Scientist: A tyrosine on one of the target's loops stands out at this site as its one aromatic side chain apart from the histidines. The target is a PPC domain-containing protein, and the binder is a 76-residue minibinder.

Target sequence: MRKERCMRIESGRITKLHVVHLNPGDDVLLGLRAAVAAKGIRHAAIVGAIGSVTSYHFHVVASPDLPPAELYPKAEGAYDIATMTGFIFNGRVHCHIIFSDERVAFGGHLEEGCRVLTFNVISIAEVEELDITDFDTLQPLN

Starting binder: VSEAAEQIAFERLERIALAYRDGEYASESEVEADVARVIRRVGPDPVRAGSKRVFRKHGDVSAYDIYMKVLNDAEQ

Predicted structure:
């Protein structure tokens, strides 16, 4: 008999759109965390972003195992921020970021070490009547 | 990897994951510091094995990512 994890769906009400503006030299992840803390945001969707950086640091899954292997690419240079997407899980930022240069787009799970070049503008849809605290945790097997 | 060392790593990492989930840390940097102390105590290989055990028991992706980040930093 095959064991399975139950699918979950939860709904809430979007109450406010926040727009965060980060400045040259700011760290993308630390700045986003500070903004979330300053506004007391508990549950939200990170719905997009634009900007540019002088360095990047992110992680990706690197094997099809559970749990997977991970790699932590980092570099210095000049890159656009093509998007940011993710969630705030009870105040905790879980965000993926995509960078681009003139040839490729790339990215993964946002880590500290992404330094803003020009600006980083991030939109966050705050949701009430929703608790997604553990949505980035695997459900137990039945 | 020593079974005793892996068990110590598992127990300490599990306590860290539960404490982080329960809001007992002020920041992710404090969680990372505790994970680094476990690595210094038992070594990276037992911590890597213990991390997988914590993940298989709890499915906690955010704790697992922190363990992997600190292990990656220790190898630099």
């Amino acid at each position: 008999m095959r064991k399975e994890r139950c699918m979950r769906i939860e709904s809430g009400r979007i109450t406010k759109l926040h727009v965060v503006h980060l400045n040259p030299g700011d760290d993308v992840l630390l700045g986003l965390r500070a903004a979330v803390a300053a506004k007391g945001i508990r549950h939200a969707a990170i719905v997009g972003a634009i900007g540019s950086v002088t360095s990047y640091h992110f992680h990706v899954v690197a094997s099809p195992d559970l749990p997977p292997a991970e790699l932590y690419p980092k570099a210095e240079g000049a890159y656009d921020i093509a998007t940011m997407t993710g969630f705030i899980f009870n105040g905790r930022v879980h965000c993926h970021i995509i960078f681009s240069d003139e040839r490729v787009a790339f990215g993964g799970h946002l880590e500290e070490g992404c330094r803003v070049l020009t600006f980083n503008v991030i939109s966050i849809a705050e949701v009430e009547e929703l608790d997604i605290t553990d949505f980035d945790t695997l459900q137990p097997l039945n | 990897v020593s079974e005793a060392a892996e068990q110590i790593a598992f127990e300490r990492l599990e306590r860290i994951a539960l404490a982080y989930r329960d809001g007992e840390y002020a920041s992710e940097s404090e969680v990372e510091a505790d994970v680094a102390r476990v690595i210094r105590r038992v070594g990276p290989d037992p911590v890597r094995a213990g991390s997988k055990r914590v993940f298989r028991k709890h499915g906690d992706v955010s704790a697992y990512d922190i363990y992997m980040k600190v292990l990656n930093d220790a190898e630099q």

How do they meet?

Colleague: Binder helix 4 lies against that tyrosine, Tyr72, and the target's His59 and Glu70. Helix 3 meets the target's Leu66, Pro67 and Leu138, while helices 1 and 2 reach its Arg92 and Arg33, respectively. These structures and all outcomes are computed, with no binder made or measured.

Scientist: Each step changes the template, meaning the best binder so far. What about arginine in place of Leu18 and alanine in place of Ser29?

Colleague: The pair is predicted to be advantageous and becomes the template. Neither position, in helices 1 and 2, steadily contacts the target before or after. Binder Arg21 gains a hydrogen bond to target Thr137, while binder Lys69 loses its salt bridge to target Glu111. The benefit seems indirect, and neither change can claim it alone.

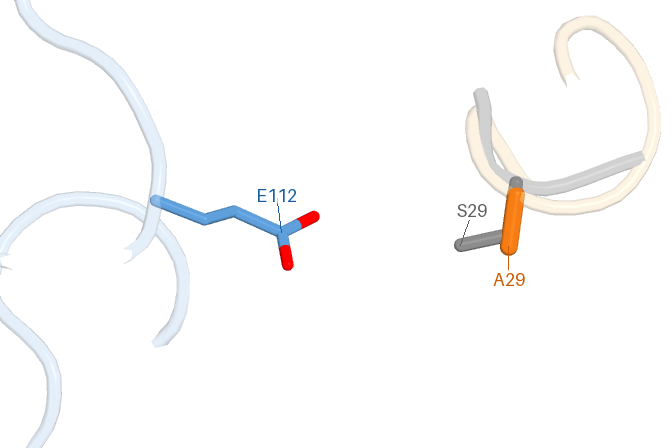
Alanine in place of Ser29 near target Glu112, with the old side chain gray, the new one orange and target residues blue. Here and below, any dashes link polar atoms that lie close in one sampled model; the description keeps to bonds found in a majority of the models.

Scientist: And leucine in place of Phe55, in helix 3?

Colleague: That is predicted to bind far worse. Phenylalanine rests against the target's Leu66, Pro67 and Leu138, whereas the leucine variant cannot be placed reliably on the target. A smaller side chain may underfill this nonpolar patch.

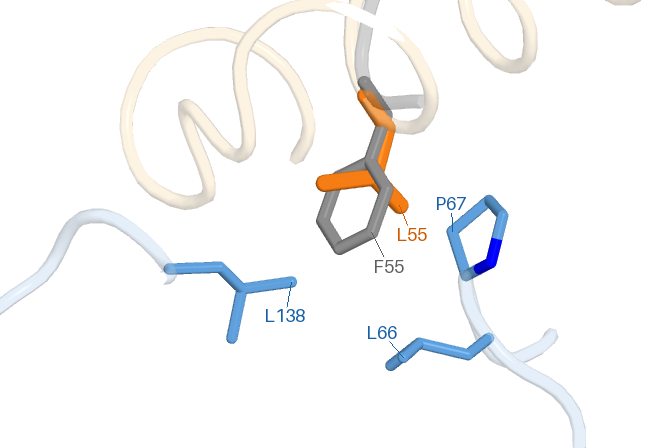
Leucine in place of Phe55, overlaid on the earlier pose, with target Leu66, Pro67 and Leu138.

Scientist: Methionine in place of Phe55?

Colleague: It is predicted to be very damaging, and again the binding arrangement is uncertain. Methionine is nonpolar and flexible, but those three target residues probably suit a broad, rigid ring.

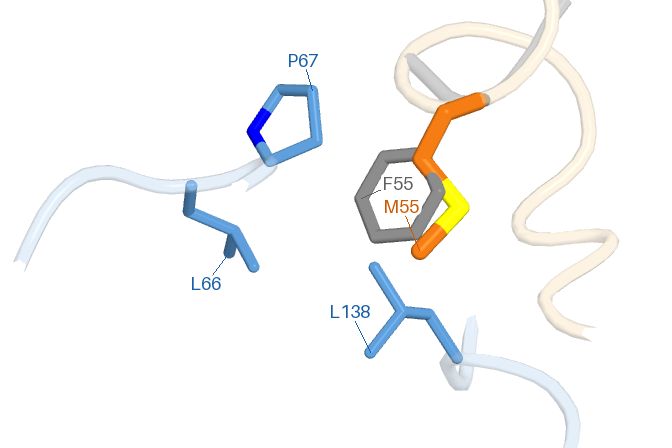
Methionine in place of Phe55, with target Leu66, Pro67 and Leu138.

Scientist: What about asparagine in place of Asp65, in helix 4?

Colleague: This one is predicted to bind better, so it joins the template. Aspartate hydrogen-bonds with target His59 and Tyr72, but sits near the negative Glu70. Asparagine gives up those bonds and still lies against His59, so relief of charge repulsion is the likely benefit. Binder Arg21 also gains a salt bridge to target Asp134.

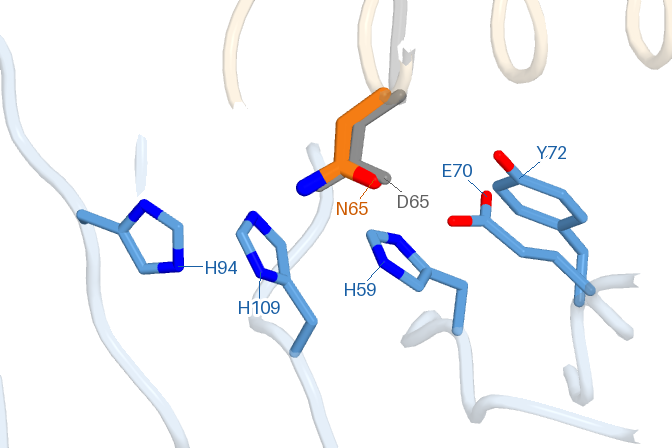
Asparagine in place of Asp65, with target His59, Glu70 and Tyr72.

Scientist: Suppose we put isoleucine in place of Arg18 and aspartate in place of Asn65.

Colleague: Together they are predicted to be very damaging. Position 18 still makes no lasting contact. Aspartate recovers its hydrogen bonds but again crowds target Glu70 with negative charge, and binder Arg21 loses target Asp134. That fits the repulsion idea, though isoleucine may contribute.

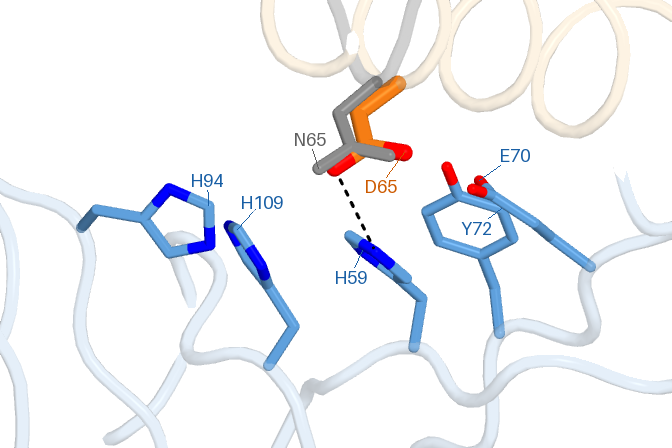
Aspartate in place of Asn65, with target His59, Glu70 and Tyr72.

Scientist: Histidine in place of Asn72, further along helix 4?

Colleague: The variant is predicted to bind far worse. Both side chains lean on target Tyr72, but with histidine, binder Arg21 loses target Asp134 and binder Val61 leaves target Leu138. The bulkier ring may shift the binder.

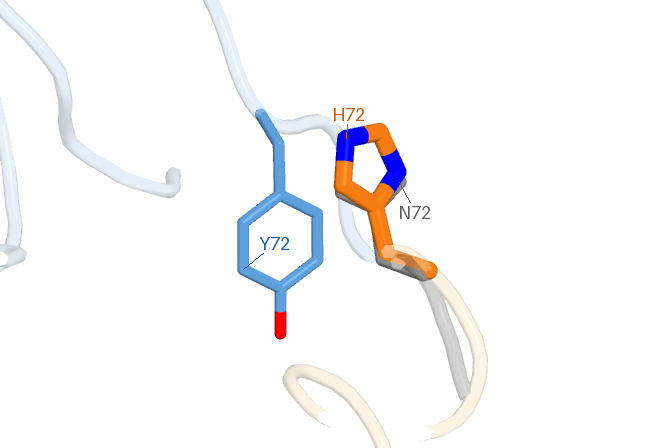
Histidine in place of Asn72, with target Tyr72.

Scientist: How about alanine in place of Lys69, in the same helix?

Colleague: That step is predicted to be highly damaging. The backbone hydrogen bond with target Tyr72 survives, but the packing against it disappears, presumably because alanine lacks lysine's long hydrocarbon stretch. Binder Arg21 also lets go of target Thr133 and Asp134.

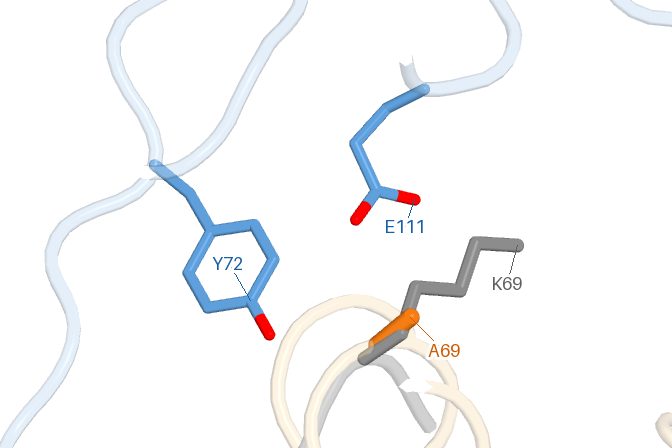
Alanine in place of Lys69, with target Tyr72 and Glu111.

Scientist: Tyrosine in place of both Glu28 and Val61?

Colleague: Binding is predicted to be far worse. In helix 2, tyrosine still touches target Arg33 but cannot form glutamate's salt bridge. In helix 4, the other tyrosine meets target Pro68, abandoning valine's contact with Leu138 and its backbone hydrogen bond with Asp136. Either loss could matter.

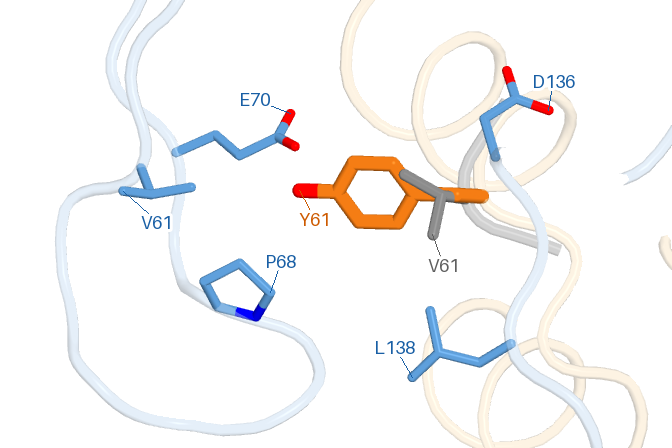
Tyrosine in place of binder Val61, with target Pro68, Asp136 and Leu138.

Scientist: And leucine in place of Phe55 on the present template?

Colleague: It is again predicted to be very damaging. No trustworthy complex emerges, which suggests that Asn65 cannot make up for losing the ring against target Leu66, Pro67 and Leu138.

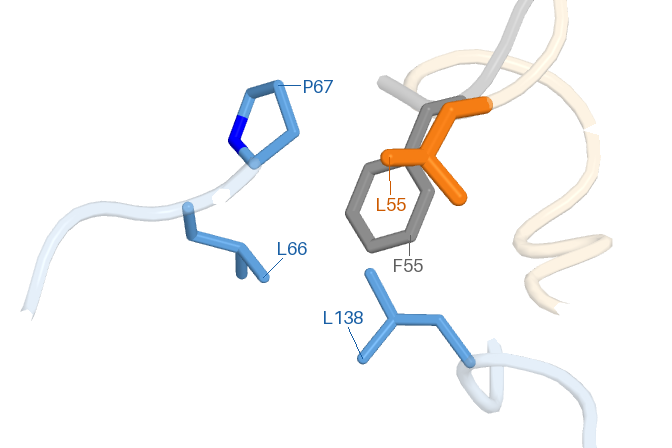
Leucine in place of Phe55, with target Leu66, Pro67 and Leu138.

Scientist: What about arginine in place of Asp22, in helix 1?

Colleague: This change is predicted to be advantageous, and the template takes it on. Neither residue stays in contact with the target. Binder Asp60 now touches target Thr137, while binder Arg21 loses its hydrogen bond there. Extra positive charge might complement the target's Asp134 and Asp136 from a distance, but the contacts don't settle it.

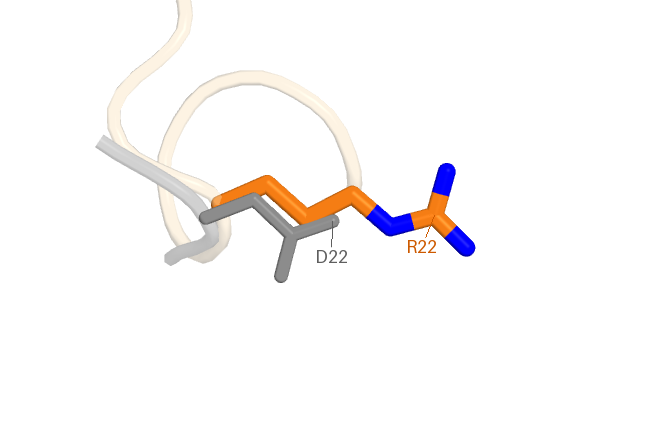
Arginine in place of Asp22, with no target residue close enough to draw.

Scientist: Leucine in place of Asp60, in the loop before helix 4?

Colleague: It is predicted to bind far worse. Leucine keeps the contact with target Thr137 and removes a negative charge near target Asp136, yet binder Arg21 loses its links to Asp136 and the Thr133 backbone. Perhaps Asp60 helps position that arginine.

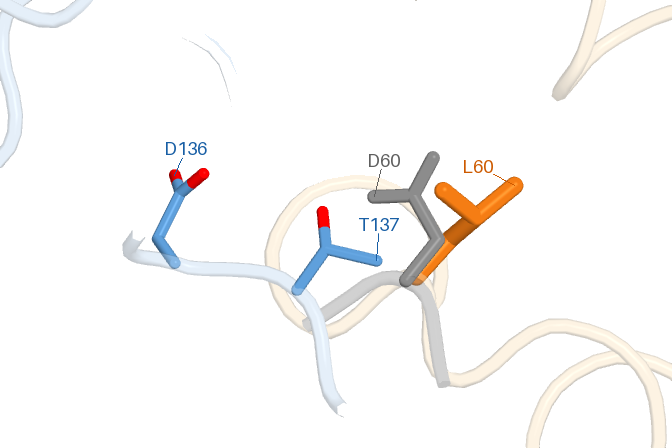
Leucine in place of Asp60, with target Asp136 and Thr137.

Scientist: Arginine in place of Tyr20, with glutamate in place of Arg21?

Colleague: These helix 1 changes are predicted to be very damaging together. Tyrosine's packing against target Arg92 gives way to two positive charges side by side. Glutamate loses arginine's salt bridges to target Asp134 and Asp136 and its hydrogen bond to Thr133. Both new charges look mismatched, though their effects aren't separated.

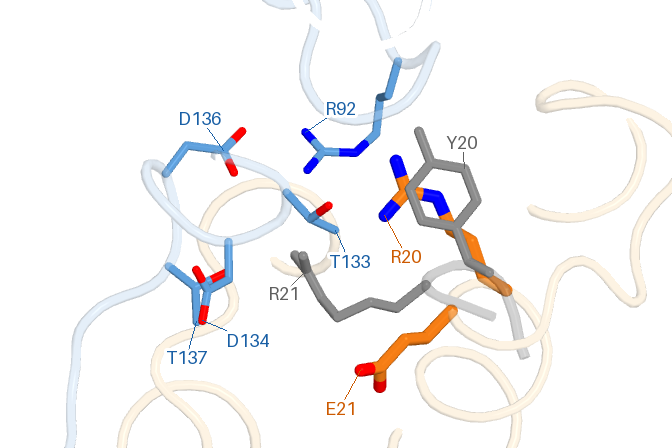
Arginine in place of Tyr20 and glutamate in place of Arg21, with target Arg92, Thr133, Asp134 and Asp136.

Scientist: Aspartate in place of Glu24, plus tyrosine in place of Asp60?

Colleague: The combination is predicted to bind worse. Loop position 24 has no stable target contact either way. Tyrosine still touches target Thr137, while binder Arg21 trades its hydrogen bond with the target's Thr133 backbone for one with Thr137.

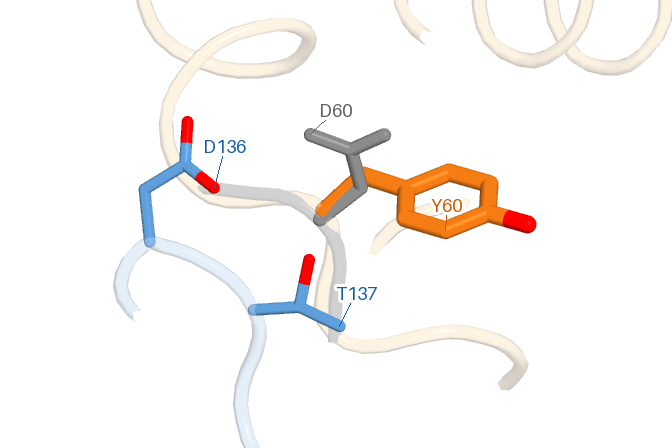
Tyrosine in place of Asp60, with target Asp136 and Thr137.

Scientist: And tyrosine in place of Asp60 with valine in place of Ile66?

Colleague: That pairing is predicted to be highly damaging. Position 66, in helix 4, holds no target contact before or after. Tyrosine keeps target Thr137, but binder Arg21 loses target Thr133 and Asp136. Valine might also loosen the binder's own packing.

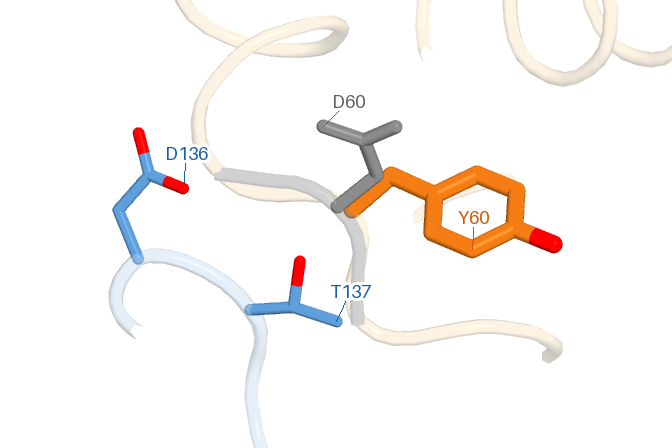
Tyrosine in place of Asp60, with target Asp136 and Thr137.

Scientist: What about arginine in place of Val61?

Colleague: Far worse binding is predicted. Arginine keeps the backbone hydrogen bond with target Asp136 and adds a salt bridge to Glu70, but loses valine's packing against Asp136 and Leu138. As with tyrosine here, a large side chain seems to reach elsewhere at the expense of a close fit.

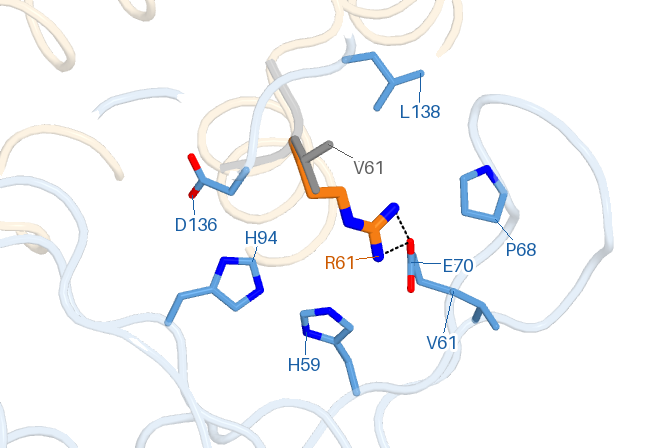
Arginine in place of binder Val61, with target Glu70, Asp136 and Leu138.

Scientist: Tyrosine in place of Asp60 on its own?

Colleague: Alone, it is predicted to be very damaging, so it needs no help from valine at 66. The contact with target Thr137 persists, but binder Arg21 loses the target's Thr133 backbone. Every replacement of Asp60 shares that loss, supporting an indirect role for the aspartate.

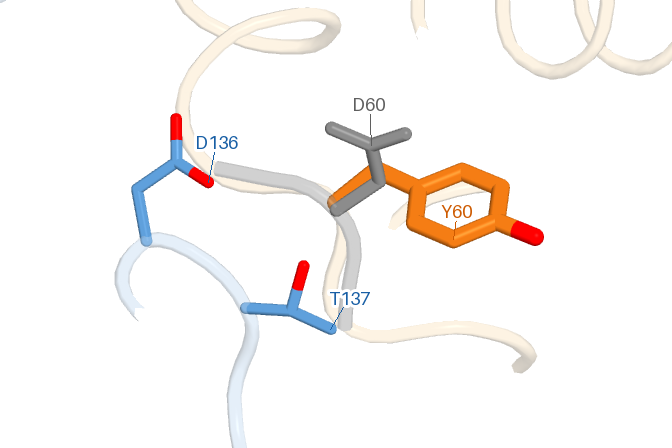
Tyrosine in place of Asp60, with target Asp136 and Thr137.

Scientist: Histidine in place of Asn72, now that Arg22 is present?

Colleague: It is predicted to bind worse, though by less than before. Both residues touch target Tyr72 and no other contact changes, so the contacts leave this unexplained.

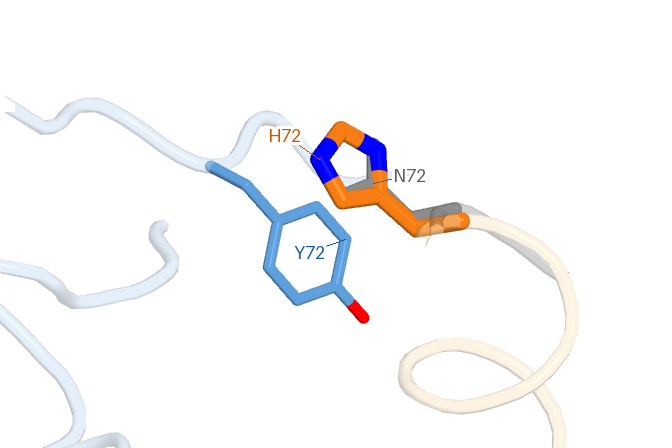
Histidine in place of Asn72, with target Tyr72.

Scientist: And aspartate in place of Glu24 by itself?

Colleague: That is predicted to be tolerated, with essentially no difference, and the template stays. The shorter side chain keeps its charge, and neither version engages the target.

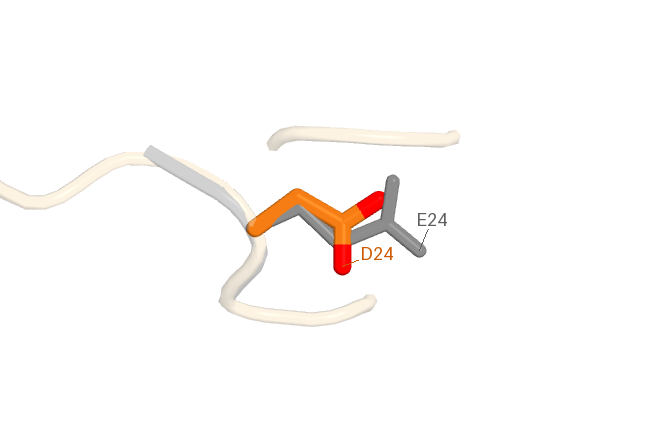
Aspartate in place of Glu24, with no target residue close enough to draw.

Scientist: Which design comes out best?

Colleague: The one carrying Arg18, Arg22, Ala29 and Asn65. It is predicted to bind far better than the start, with a confidently modelled interface.

Final binder: VSEAAEQIAFERLERIARAYRRGEYASEAEVEADVARVIRRVGPDPVRAGSKRVFRKHGDVSAYNIYMKVLNDAEQ

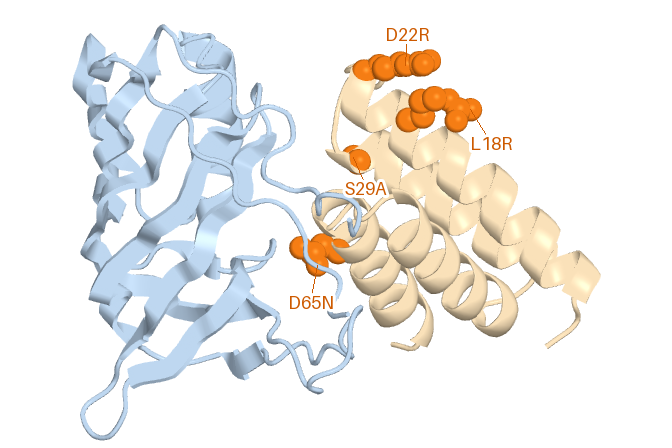
The final complex, with the target pale blue, the binder pale orange and side chains that differ from the start as orange spheres.

Scientist: So what does this target want from a binder?

Colleague: The predictions favor aromatic Phe55 against the target's Leu66, Pro67 and Leu138, and compact Val61 against its Asp136 and Leu138. They favor neutral Asn65 by its His59 and Glu70, with long Lys69 and small, polar Asn72 against its Tyr72. Binder Arg21 pairs with the target's aspartates, apparently helped by binder Asp60. Tyr20 and Glu28 complement the target's arginines, though neither is changed alone.

The predictions argue against losing the ring at binder position 55, shortening 69, enlarging 61 or 72, putting leucine or tyrosine at 60, and placing an acid at 65. An added salt bridge or hydrogen bond is no guarantee of better predicted binding when it costs packing or brings like charges together.